# An antibody Fv against a helical face of a PadR family regulator

The surface covered by this binder is mainly helical, with nonpolar side chains lying among acidic and basic ones. It belongs to a PadR family transcriptional regulator from a Mycoplasmatota bacterium, and the binder is an antibody Fv.

Target sequence: MDTQFKKGVVEVCVLNELKKEDTYGYKLVKSLSLVLEIGESTIYTMLRKLTNDGNLEVYEREGTDGPRRKYYSLTGIGNKRLLILIDEWELFSTKVNNLIGGLENE

Starting design: VH: QVQLVQSGAEVRKPGASVTVSCKTSGYTFADHPMVWVRQAPGQGLEWMGVIFRTKTLTYFAQKFKGRVTLTRDTSTSTVFMELSSLRSDDTAIYYCARVRKSDDPELDPLTLDFWGQGTLVTVSS VL: DIVMTQSPLSLPVTPGEAASISCRSSQSLQQGDGPALLDWYLQKPGQSPQLLIYLASNRFTGVPHRFSGSGSGTEFTLKISRVEAEDVGVYYCMQSLELITFGQGTKVEIK

Binder residues are labelled heavy or light and numbered sequentially along each chain, without an antibody numbering scheme. All structures and binding changes described here are computed, and none has been confirmed by measurement.

At the start, CDR-H2 covers target L83, I84, I86, D87, E90 and L91. CDR-H3 reaches target K80 and R81, while CDR-L3 lies against target G76, I77 and K80. Each trial makes one or more substitutions in the parent, the best design so far, and is compared with it.

## CDR-H2 and the surface around target D87

Trial 1 makes heavy F52I/L57N, and calculations indicate that the pair strongly disfavors complex formation. In the parent, heavy F52 rests on target L83, I84 and D87, and heavy L57 on target L83, I86 and D87. The variant cannot be placed reliably, so its contacts are unknown. Replacing a ring with a smaller branched chain and a leucine with a polar amide probably leaves this largely nonpolar patch poorly covered, although neither substitution can be blamed alone.

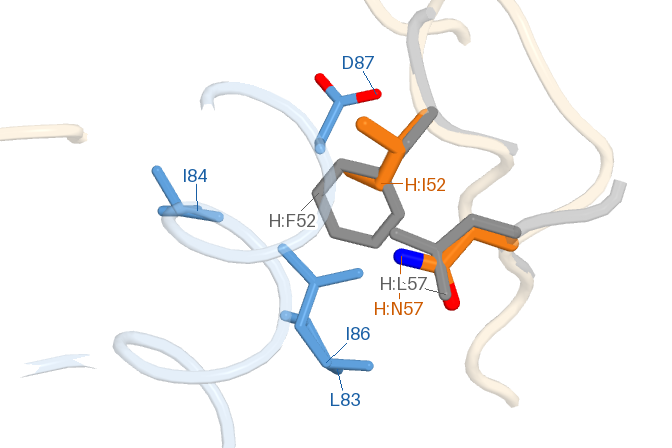
Heavy F52I/L57N, laid onto the parent's pose near target L83, I84, I86 and D87, with old side chains gray, new ones orange and target residues blue. Each close-up shows one of several predicted models, with close polar atoms joined by dashes; a bond that most other predictions lack is treated as absent in the text.

Trial 2 makes heavy R53P, owing to which the modelled complex weakens greatly. Heavy R53 forms a salt bridge and a backbone hydrogen bond with target D87, and lies against both it and target L91. Again, no dependable pose emerges. Proline has neither a positive charge nor a backbone NH, and it restricts loop shape, so it plausibly disrupts several features at once.

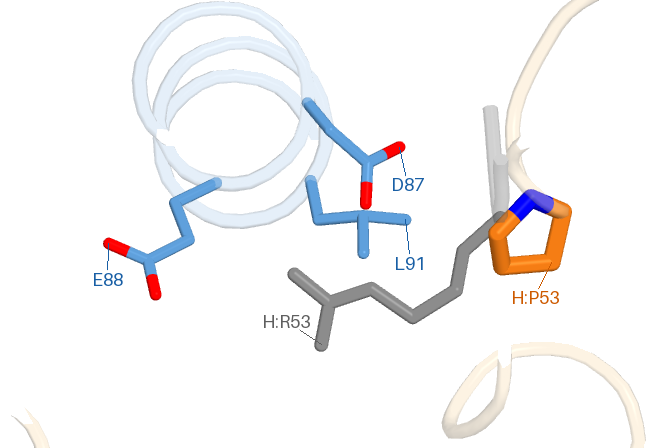
Heavy R53P, laid onto the parent's pose beside target D87, E88 and L91.

## The CDR-H3 loop

In trial 3, the heavy P109D variant's affinity is estimated to be higher than the parent's. Neither proline nor aspartate holds a steady contact with the target, so contacts do not explain the gain. Freeing the loop backbone, or adding negative charge to a loop that faces target K80 and R81, may help. This variant becomes the parent.

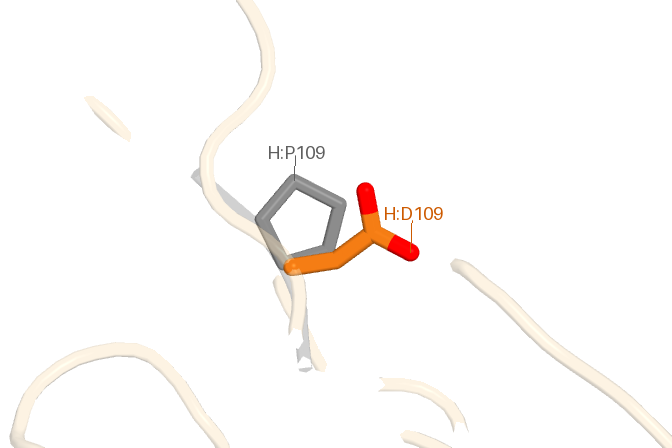
Heavy P109D, with no target residue close enough to be drawn.

## Side chains facing target D87, D53 and N79

Trial 4 combines heavy R53K with light G32P, and the prediction is that binding goes down. Heavy K53 keeps the backbone hydrogen bond and packing with target D87, but loses the salt bridge and the contact with target L91. In CDR-L1, light P32 settles against target D53, which glycine only grazed. Lysine's shorter reach and smaller charged group may account for the loss, but the proline could also contribute. Both substitutions are dropped.

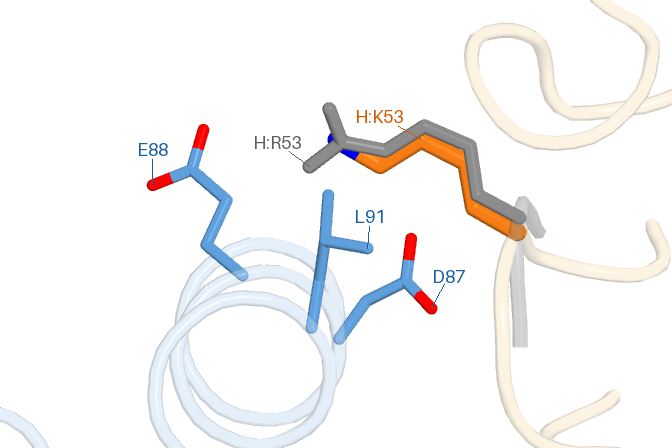
Heavy R53K beside target D87, E88 and L91.

Trial 5, heavy Y59R, yields a binder predicted to be on par with the parent. Arginine preserves tyrosine's packing on target L83, gives up its hydrogen bond to target N79, and brings a like charge near target K19. Heavy T54 also loses its packing on target L91, and heavy D108 its packing on target K80. These apparent costs have little net effect, and the parent is retained.

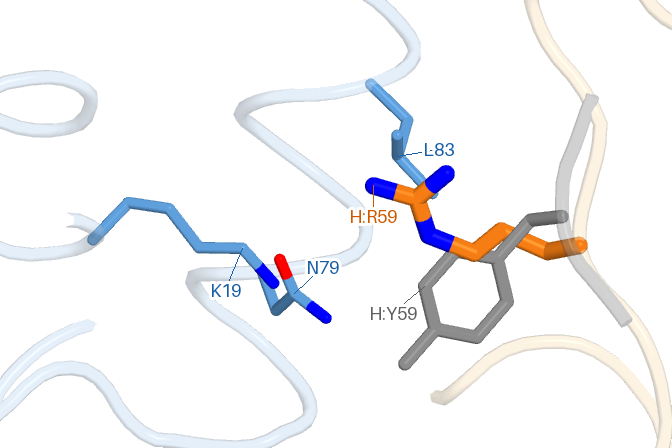
Heavy Y59R with target K19, N79 and L83.

## The surface around target K80, L83 and I84

Trial 6 introduces heavy P33F/L110F, and according to the prediction this variant binds better than the parent. Heavy L110 only brushes target I84 in the parent, whereas F110 packs against both target I84 and K80. In CDR-H1, heavy F33 makes glancing contact with target I84 and D87, where proline had no steady contact.

Heavy D108 loses its packing on target K80, and light L97 its backbone hydrogen bond to that residue. Fuller nonpolar coverage seems to outweigh these losses, though the two rings' contributions cannot be separated. Both are carried forward.

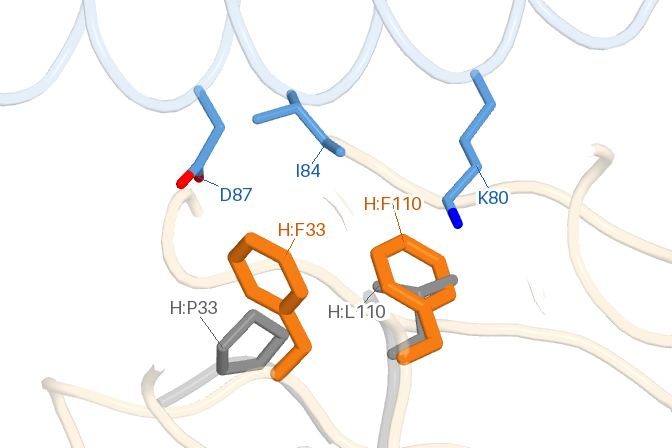
Heavy P33F/L110F with target K80, I84 and D87.

Trial 7 repeats heavy Y59R in the new parent, and calculations indicate that it is about neutral toward complex formation. As before, packing on target L83 survives, the hydrogen bond to target N79 disappears, and arginine sits near target K19. The repetition suggests that this hydrogen bond is dispensable. Tyrosine stays.

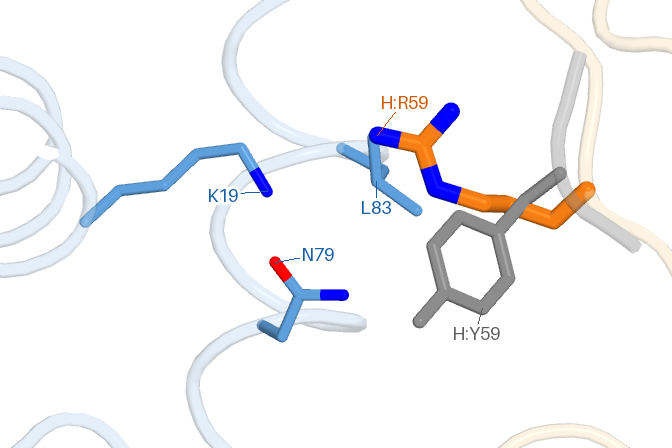
Heavy Y59R beside target K19, N79 and L83.

Trial 8 makes light L99F, and the modelled complex strengthens as a result. Leucine packs only on target K80, while phenylalanine spans target N79, K80 and L83. The broad ring probably fills this space better, since the hydrocarbon stem of a lysine offers a packing surface much as a leucine does. Elsewhere, heavy E106 gains a backbone hydrogen bond to target R81, light E98 gains contact with target I77, and heavy Y59 loses its hydrogen bond to target N79. Light F99 joins the parent.

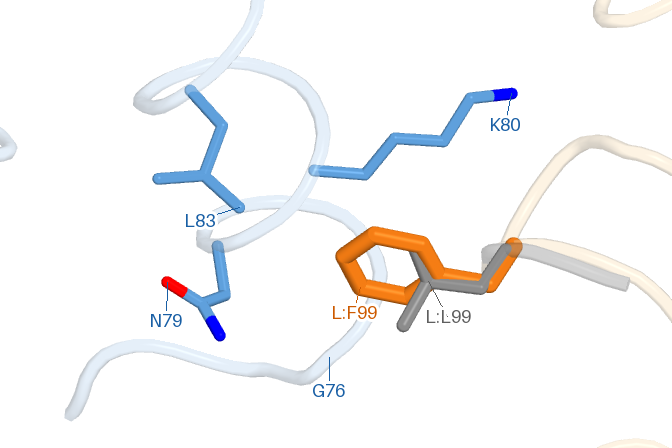
Light L99F with target G76, N79, K80 and L83.

In trial 9, the heavy F110Y variant's affinity is estimated to be lower than the parent's. Both rings pack on target K80 and I84, and heavy T54 even gains packing on target D87, so the contacts offer no direct explanation. The added hydroxyl finds no hydrogen bond on the target and may be costly to bury. Phenylalanine is kept.

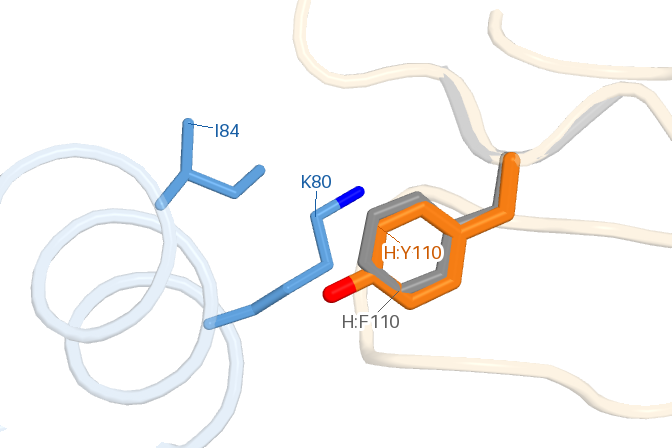
Heavy F110Y against target K80 and I84.

Trial 10 pairs heavy F52Y with heavy D108N, and predicted binding falls. Heavy Y52 touches the same target residues as phenylalanine: L83, I84 and D87. Heavy N108 keeps the backbone hydrogen bond to target K80 and the packing on target I84, but the salt bridge to target R81 becomes an ordinary hydrogen bond. Heavy K55 gains contact with target E90. The lost charge pairing, the extra hydroxyl beside a nonpolar patch, or both could be responsible. Neither substitution is kept.

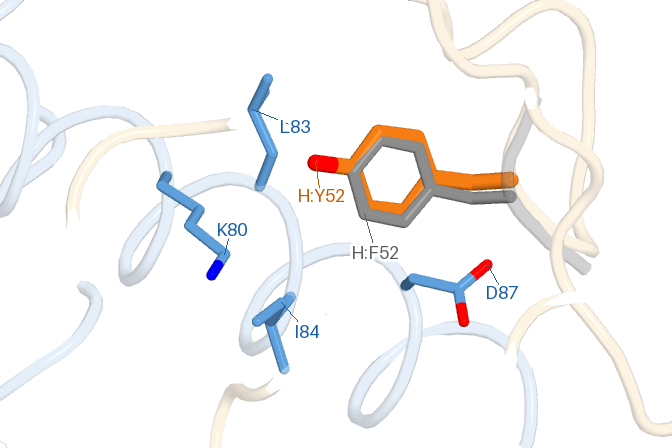
Heavy F52Y with target K80, L83, I84 and D87.

Trial 11, heavy D109E, gives a binder expected to be about as tight as the parent. Aspartate by now grazes target K80, and glutamate does the same, while heavy T54 gains packing on target D87. With so little direct contact, the length of this acid seems unimportant. Aspartate remains.

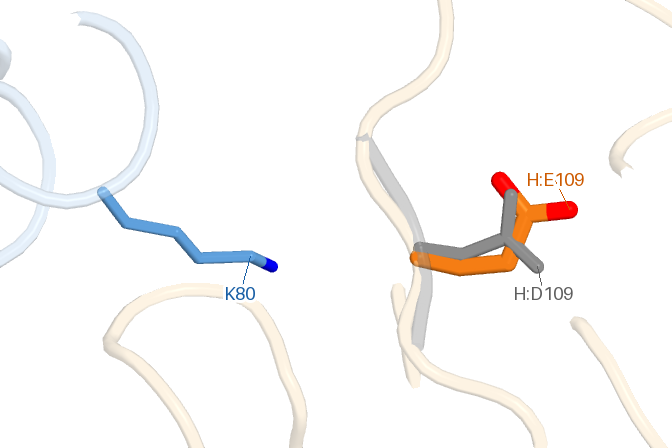
Heavy D109E near target K80.

## CDR-L3 at target I77

Trial 12 makes light L97Y, and the variant is predicted to bind worse than the parent. Tyrosine packs on target I77, as leucine does, and adds a backbone hydrogen bond to target K80. However, light F99 loses contact with target N79, and heavy E106 loses its backbone hydrogen bond to target R81. The bulkier side chain may unsettle neighboring loops, and it is not adopted.

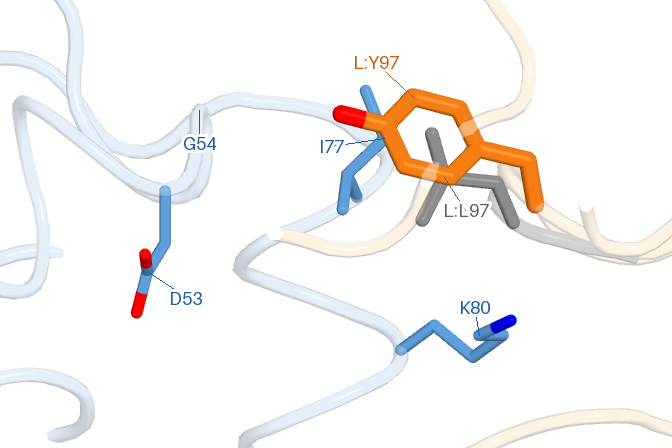
Light L97Y with target D53, G54, I77 and K80.

Trial 13 makes light L97W, which calculations indicate disfavors complex formation. Tryptophan likewise keeps the packing on target I77 and adds the backbone hydrogen bond to target K80, while light Q31 gains contact with target D53. The heavy E106 backbone bond to target R81 is again lost. Taken together, the two aromatic variants suggest that leucine fits this site better than a large ring, so it stays.

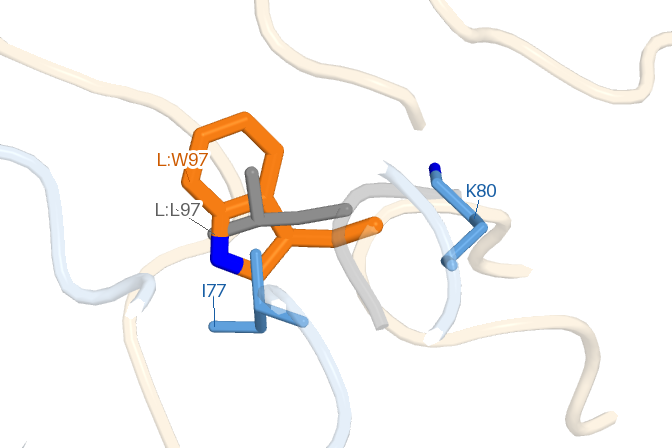
Light L97W beside target I77 and K80.

## CDR-H2 near target E90 and L91

Trial 14 makes heavy T54Y, which leaves the modelled complex about as strong as before. Tyrosine keeps the backbone hydrogen bond to target D87 and trades threonine's side-chain hydrogen bond for packing on target D87, E90 and L91. Heavy E106 loses its backbone bond to target R81 here too, so that loss alone need not lower predicted affinity. The gains and losses appear to balance, and threonine is retained.

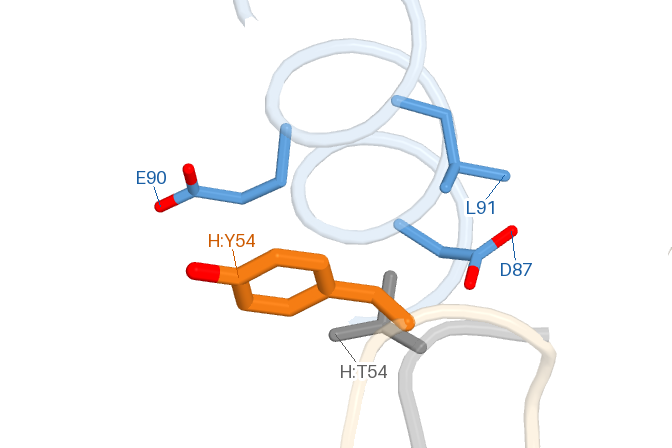
Heavy T54Y with target D87, E90 and L91.

## The resulting interface

The best design is the trial 8 variant, carrying heavy P33F/P109D/L110F and light L99F. It is predicted to bind far better than the starting design, with a confidently modelled interface.

Final design: VH: QVQLVQSGAEVRKPGASVTVSCKTSGYTFADHFMVWVRQAPGQGLEWMGVIFRTKTLTYFAQKFKGRVTLTRDTSTSTVFMELSSLRSDDTAIYYCARVRKSDDPELDDFTLDFWGQGTLVTVSS VL: DIVMTQSPLSLPVTPGEAASISCRSSQSLQQGDGPALLDWYLQKPGQSPQLLIYLASNRFTGVPHRFSGSGSGTEFTLKISRVEAEDVGVYYCMQSLEFITFGQGTKVEIK

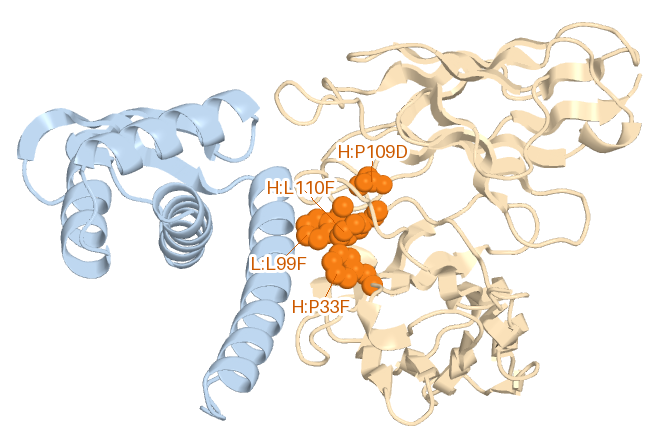
The whole final complex, with the target pale blue, the binder pale orange and side chains that differ from the start shown as orange spheres.

The predictions favor nonpolar cover over target L83, I84 and the stem of K80. Phenylalanines at heavy 52, heavy 110 and light 99 provide it, together with heavy L57, while heavy F33 rests on target D87. Charged partners flank this core: heavy R53 pairs with target D87, and heavy E106 and D108 with target R81. Leucine suits light 97, against target I77.

There is more freedom at heavy 54 (threonine or tyrosine), heavy 59 (tyrosine or arginine) and heavy 109 (either acid, with aspartate preferred to proline). The predictions argue against proline at heavy 53, tyrosine at heavy 110 and large aromatics at light 97. Heavy F52I/L57N, heavy F52Y/D108N and heavy R53K with light G32P are also disfavored, though only as pairs. Overall, the modelled target prefers well-fitted nonpolar side chains with the flanking salt bridges intact, and extra contacts alone do not ensure tighter predicted binding.